User: The target is a TIGR04222 domain-containing membrane protein from Actinomadura, possibly just one domain of it, and the binder is a 67-residue minibinder.

Target sequence: MDEFDHYTTAILCGGPTRVAQVAVLLLRDRHRIRIFRGTHRVEVLRRDGDADPVQAAVLDEIPGAGRPLGQVIAAVAASPEVDAIGEAMRETGLMRGRRRRRPTRQGRALRLQLAEEPVETPPELLALHGPAGLEDAWMREVLESADPEPVAFGRRRWRGHRDLEASGLSDRQYDGGLGGGSDF

Starting binder: ASFIERLLARARTRSRRLRRRLNRIARRLRRRSSRRRIRRFYYYYNRFYFFERLLRFLRRLLRRRRA

This is the structural model for those sequences.
Amino acid sequence: MDEFDHYTTAILCGGPTRVAQVAVLLLRDRHRIRIFRGTHRVEVLRRDGDADPVQAAVLDEIPGAGRPLGQVIAAVAASPEVDAIGEAMRETGLMRGRRRRRPTRQGRALRLQLAEEPVETPPELLALHGPAGLEDAWMREVLESADPEPVAFGRRRWRGHRDLEASGLSDRQYDGGLGGGSDF
Amino acid sequence: ASFIERLLARARTRSRRLRRRLNRIARRLRRRSSRRRIRRFYYYYNRFYFFERLLRFLRRLLRRRRA
Repeated sequence: MDEFDHYTTAILCGGPTRVAQVAVLLLRDRHRIRIFRGTHRVEVLRRDGDADPVQAAVLDEIPGAGRPLGQVIAAVAASPEVDAIGEAMRETGLMRGRRRRRPTRQGRALRLQLAEEPVETPPELLALHGPAGLEDAWMREVLESADPEPVAFGRRRWRGHRDLEASGLSDRQYDGGLGGGSDF
Repeated sequence: ASFIERLLARARTRSRRLRRRLNRIARRLRRRSSRRRIRRFYYYYNRFYFFERLLRFLRRLLRRRRA
């Protein structure tokens, strides 16, 4: 199975976020990145080596000090590399729209066809069903749950966006994540 | 399987058009080209690359249905 086959299934079944999740799984399984379960921090283990364009985009989004997984996935989902996949799907008639791409009738027919075929590997399961389809409970939990919020001393009153800028200045964690929904 | 065959025909036509556009962009690309021109080239290169992989995927699906 060509690795790019997984991205076709992923964008059709779960959109750009799913494509990013598949690339993260592929890199983790190849020991190119490391994910810390408790914090969801992602670090690059090996930056050199072969990578498809989506995998390269994942590596480019992870600085040397690491980055929360949800932020990496969101940035890759919005990347030109993933947009190029979505545009190709639109041009073939499998998806429509430019900002929010949706399957066409033909795309939905293909999606049904793929769901009827036996799937054997974790990337296939993730692409088709999302994180809930993974047998690996560790990876399923990390991809399904929101990035943990930093623990902070004292809770500041909500003021919108200003209170979220203090990261990285000390060992002290800051008060973040004010009622936002979780998704990757 | 007939809808997959129609998809394959459409994808080939669009892949050829995209390859021609990519080649035109590449001819204008120089060692000192702007970052914007370089990003544009890689965007179309990735689209062409994915189109070729999509064609292979669809052909593989069609062969499985016939087996």

What does the site look like?

Reply: It is mostly helical, with nonpolar target residues such as I85, M89, L94 and L110 alongside acidic ones such as D5, E91 and E117. The binder engages it mainly through its second helix, with help from the first. All structures and outcomes here are computed, with no experimental confirmation.

User: Taking the start as the incumbent, how do the binder mutations F50L and L58R rate?

Reply: Harmful, by prediction. F50 lies against target F4, T8, I85, A88 and M89, whereas L50 meets L94 in a different pose. R58 gives up leucine's faint contact with target L110. Either mutation could drive the rearrangement.

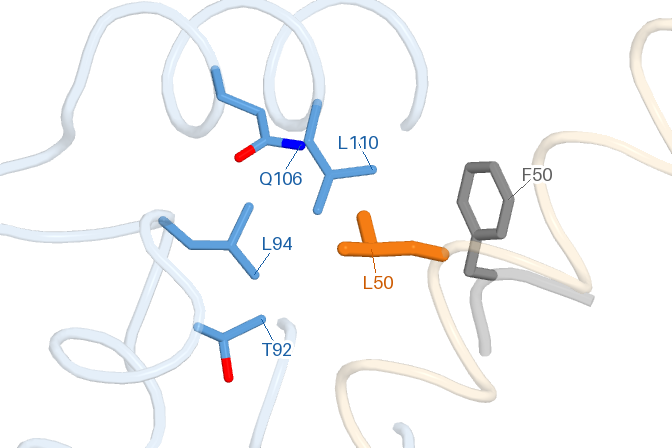
F50L near target T92, L94 and L110, with the old side chain gray, the new one orange and target residues blue. The close-ups each come from a single predicted structure, whose polar contacts are dashed; only those that persist from model to model count as bonds in the text.

User: Is L7F with R53I predicted to bind more weakly than the incumbent, or more strongly?

Reply: Far more weakly, the prediction suggests. In the incumbent, L7 touches target L94, while R53 pairs with target D2 and rests on F4. Isoleucine cannot form that salt bridge, but the variant has no reliable pose, so the cause stays uncertain.

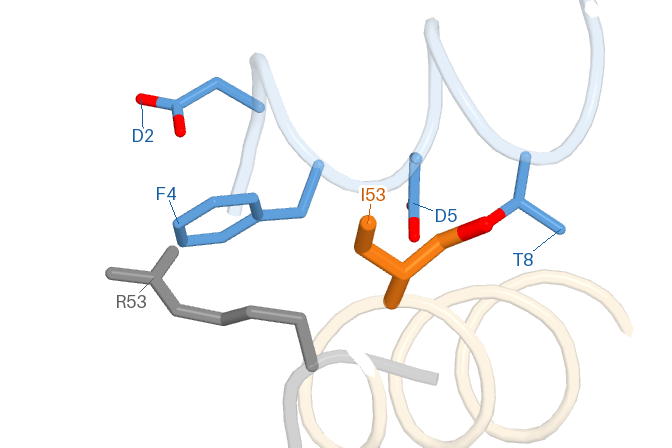
R53I near target D2, F4 and D5.

User: True or false: L7Y with F51Y is expected to bind about as well as the incumbent.

Reply: False; it is predicted to bind worse. Binder Y7 loses leucine's contact with target L94. F51 covers target A88, E91 and T92, but Y51 keeps only T92. The added hydroxyls may suit these packing positions poorly.

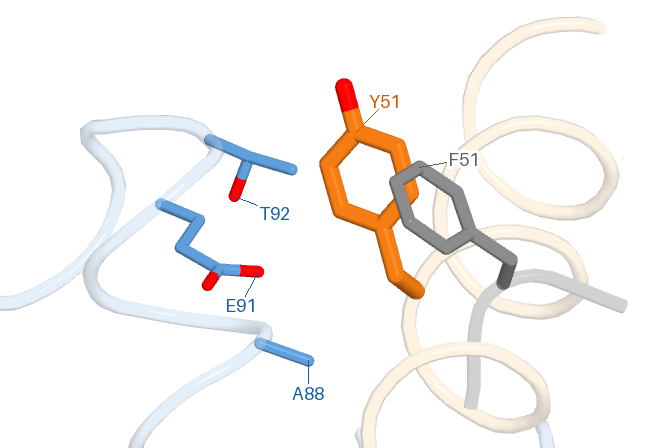
F51Y near target A88, E91 and T92.

User: What is the expected effect of S33P with F50N?

Reply: Diminished binding is expected. Loop position 33 has no lasting target contact either way. Small, polar N50 retains only target I85 from phenylalanine's largely nonpolar patch, and binder Y43 loses its hydrogen bond to target D83. Those losses plausibly outweigh new contacts elsewhere.

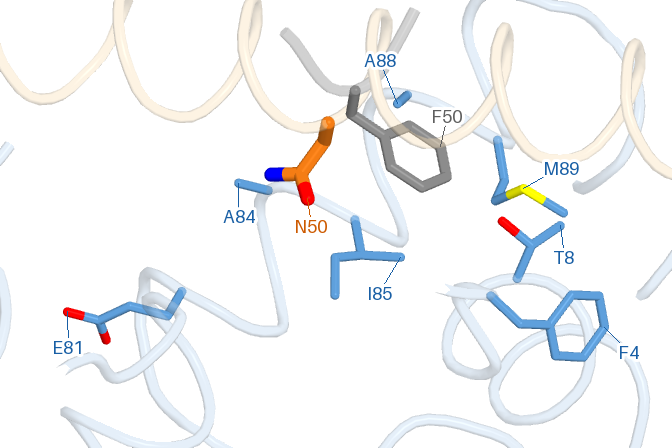
F50N near target F4, I85, A88 and M89.

User: Does L7W with R53I outperform the incumbent?

Reply: No, it is predicted to underperform badly, with no dependable pose. Tryptophan may crowd leucine's place beside target L94, and isoleucine again removes the charge that pairs with target D2. Their effects cannot be separated.

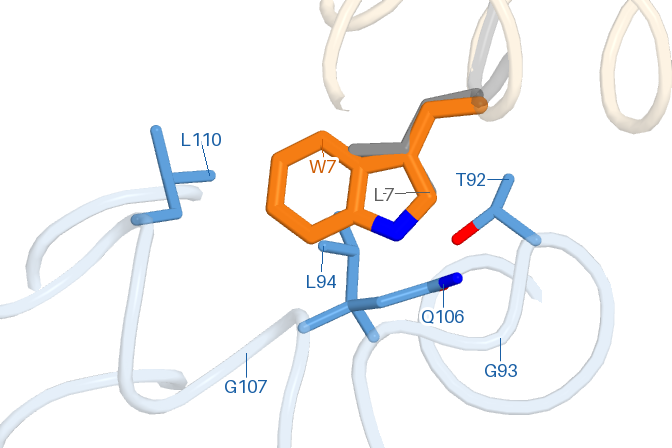
L7W near target L94 and L110, overlaid on the earlier pose.

User: What do F3V and L61G do to the modelled affinity?

Reply: They lower the predicted affinity. F3, in the first helix, lies on target A109 and L110, while the shorter valine meets Q106 instead. G61 loses leucine's light contact with target L110, L114 and E117, and glycine may also loosen the helix.

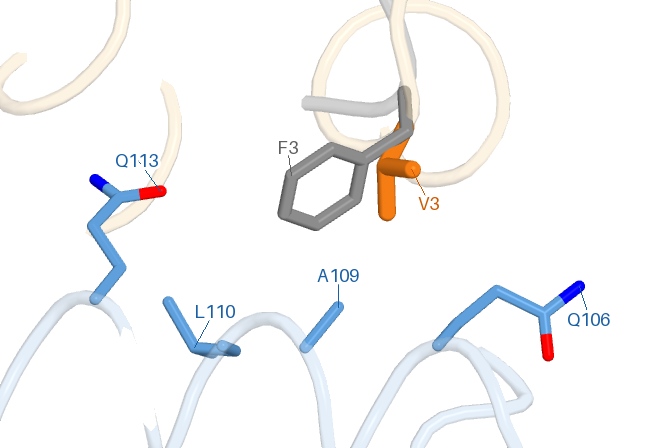
F3V near target Q106, A109 and L110.

User: How would you rate I4R with R60K?

Reply: Probably harmful. K60 preserves the salt bridge to target D5. R4 loses isoleucine's slight contact with target Q113, and binder F3 comes off target A109 and L110, which suggests disturbed packing along the first helix.

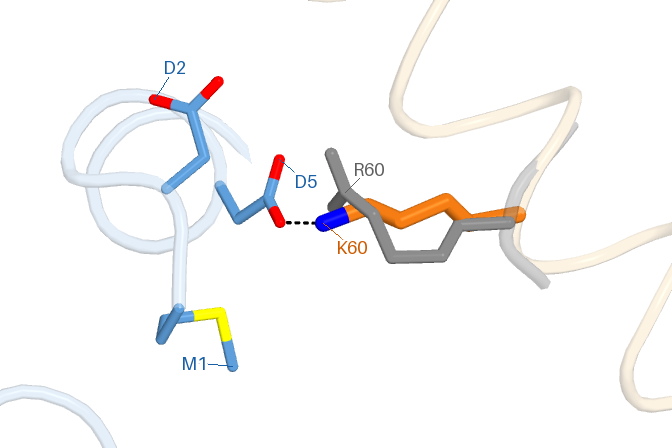
R60K near target D2 and D5.

User: Is the computed binding of F50L with F57Y weaker or stronger?

Reply: Much weaker, the prediction says, and its placement is unresolved. The variant alters both the ring on target I85 and M89 and the ring on target D5, T8 and L114. Disturbing both may leave the second helix poorly anchored.

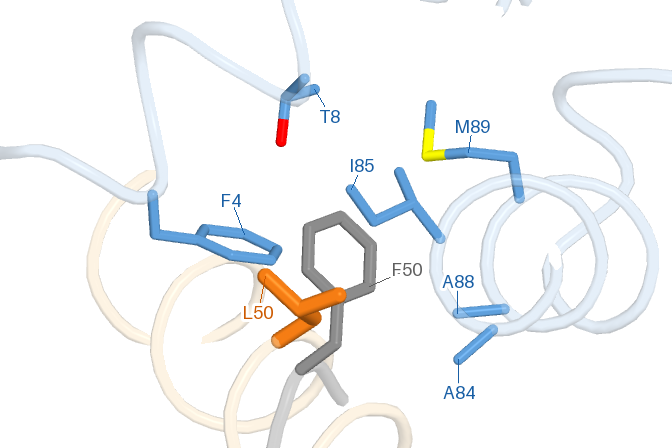
F50L near target T8, I85 and M89.

User: Suppose I claim that N46Y with L54Y matches the incumbent.

Reply: False; it is predicted to bind better and becomes the incumbent. Y46 keeps asparagine's contact with target P53 and adds E81. Y54 keeps leucine's contacts with target T92 and L94 and adds T8 and M89. The larger rings appear to fill available space, though neither can take the credit alone. Binder L7 also gains target L110.

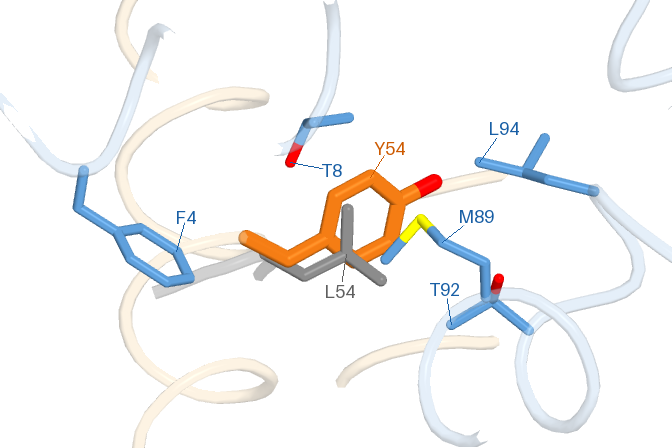
L54Y near target T8, M89, T92 and L94.

User: In brief, what should I expect from L7F with R60Y?

Reply: A steep drop in predicted binding, with no trustworthy pose. L7 now sits against target L94 and L110, where a ring may fit poorly. R60 forms salt bridges with target D5 and E124, which neutral tyrosine cannot replace.

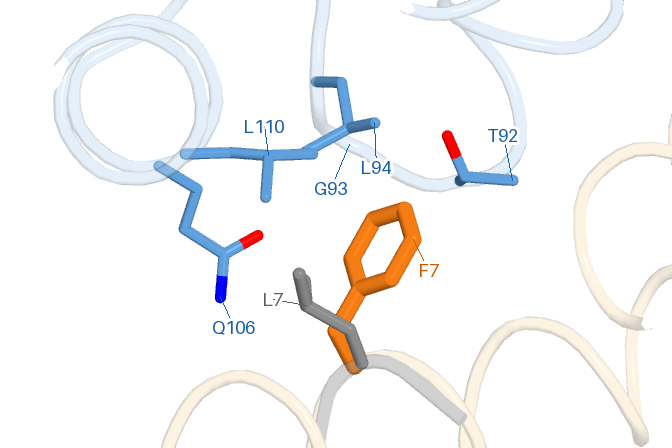
L7F near target L94 and L110, overlaid on the earlier pose.

User: Is it fair to say Y46S with F50A beats the incumbent?

Reply: No, it falls far behind in the prediction. Y46 rests on target P53 and E81, which serine only grazes. F50 now covers target Y7, P53, V54 and I85, while alanine keeps just I85. The pose shifts, perhaps because neighboring rings disappear together.

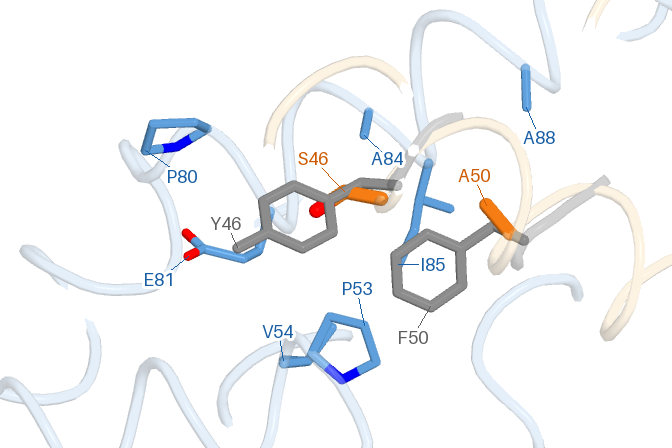
F50A and Y46S near target P53, V54, E81 and I85.

User: How are R10N and L61F expected to affect affinity?

Reply: They sharply lower the computed affinity, and no pose is convincing. R10 hydrogen-bonds to the backbone of target T92, which asparagine may be too short to reach. L61 lies against target L114 and E117, where phenylalanine could be too bulky.

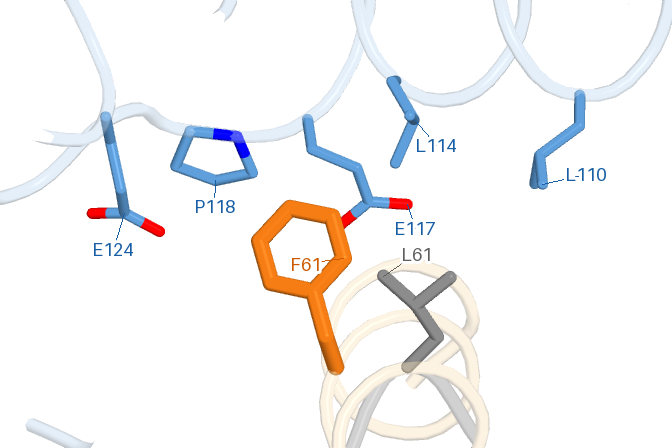
L61F near target L114 and E117, overlaid on the earlier pose.

User: What is your rating for S15L with F57L?

Reply: Beneficial, most likely, and this variant becomes the incumbent. Position 15 makes no stable target contact either way. L57 keeps phenylalanine's contacts with target T8 and L114 but drops D5 in this prediction. Leucine might fit better there, or L15 might stabilize the first helix; the contacts do not decide it.

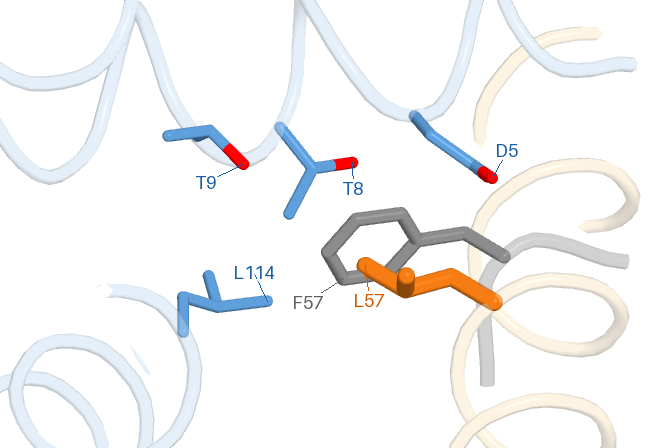
F57L near target D5, T8 and L114.

User: Would I4L with R10W be expected to bind more weakly or more strongly?

Reply: Far more weakly, according to the prediction. Position 4 still touches target Q113 and position 10 still touches target T92, so the contacts do not explain the drop. Losing a positive charge near target E91 is one possibility.

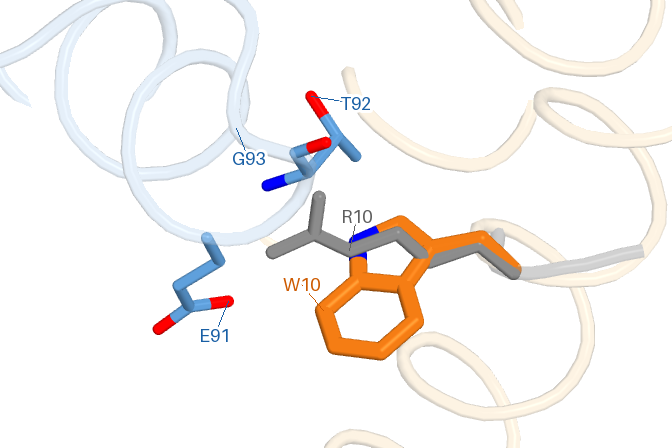
R10W near target E91, T92 and G93.

User: True or false: R47V with F50A is predicted to bind about as well as the incumbent.

Reply: True, as modelled, and the incumbent stays. A50 again keeps only target I85. V47 loses the salt bridge to target E91 but retains A84 and E87 and adds A88, while binder R53 gains a bridge to target D5. These gains, with Y46 still present, may compensate, so F50 is not indispensable in every setting.

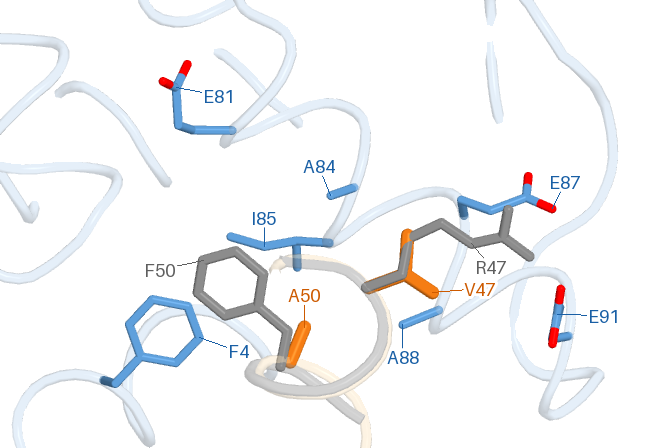
F50A and R47V near target A84, I85, A88 and E91.

User: What effect is expected from F3L with L7F?

Reply: Reduced binding is expected. F3 spans target Q106, A109, L110 and Q113, but L3 keeps only Q113. F7 retains target L110 and adds Q106, apparently too little to make up for it.

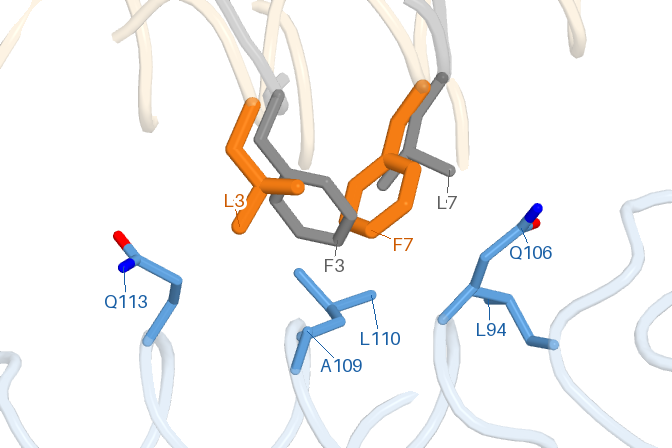
F3L and L7F near target Q106, A109, L110 and Q113.

User: Does R65E outperform the incumbent?

Reply: Yes, it is predicted to, and it becomes the incumbent. The contacts do not show why: R65 hydrogen-bonds to target Q113, E65 has no persistent partner, and binder F3 and R14 lose contacts too. Glutamate might ease repulsion within the binder's arginine-rich tail.

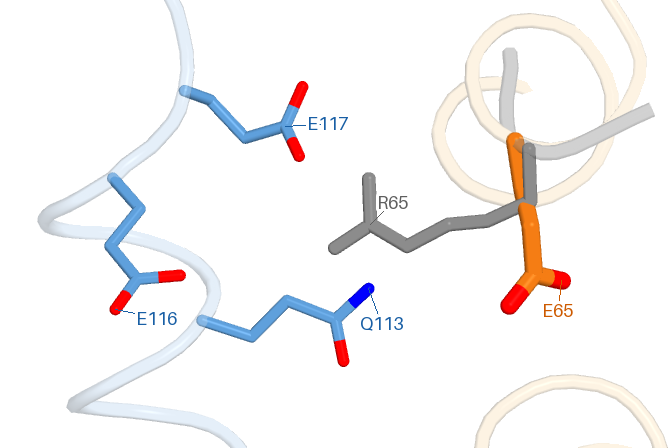
R65E near target Q113, E116 and E117.

User: What does F50L alone do to the computed affinity?

Reply: It greatly lowers the predicted affinity. Leucine keeps target A84 and I85 but trades Y7, P53 and V54 for F4 and A88. Binder Y43, R47 and Y49 also lose contacts. With the rest of this binder unchanged, the flat ring seems to seat the helix better than a branched chain does.

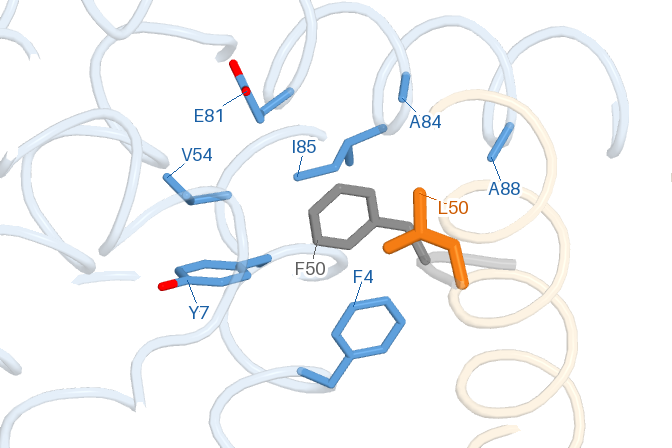
F50L near target Y7, V54, A84 and I85.

User: Which design is best overall, and what does this target want?

Reply: The best carries N46Y, L54Y, S15L, F57L and R65E. It is predicted to bind far better than the start, with a confidently modelled interface.

Final binder: ASFIERLLARARTRLRRLRRRLNRIARRLRRRSSRRRIRRFYYYYYRFYFFERYLRLLRRLLRRERA

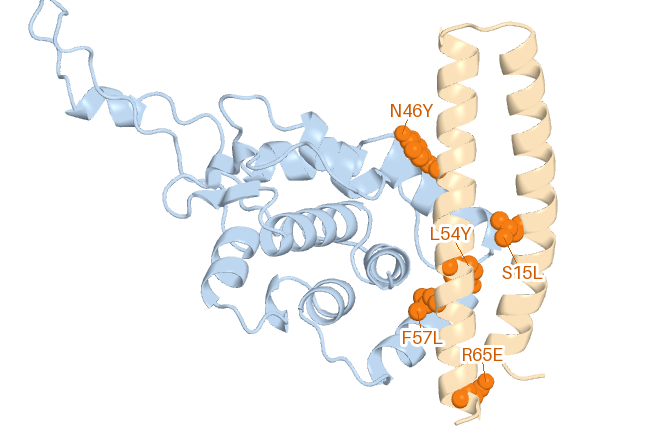
The final complex, with the target pale blue, the binder pale orange and the changed side chains as orange spheres.

The predictions favor an aromatic face on the binder's second helix: Y46 on target P53 and E81, F50 on target Y7, V54 and I85, F51 on target E91 and T92, and Y54 on target T8, M89 and L94. Leucines at 57 and 61 cover target L114. Polar partners flank this face, with binder Y43 bonding to target D83, and binder R47 and R64 pairing with target E91 and E117.

On the first helix, they favor keeping F3 and L7 against target L110, and R10 against target T92. In the tail, they prefer glutamate to arginine at 65.

They argue against leucine at 50, shrinking 46 and 50 together, smaller residues at 3, rings at 7 and replacing R10. Only F50L and R65E are isolated by single mutations, so the other preferences are less certain.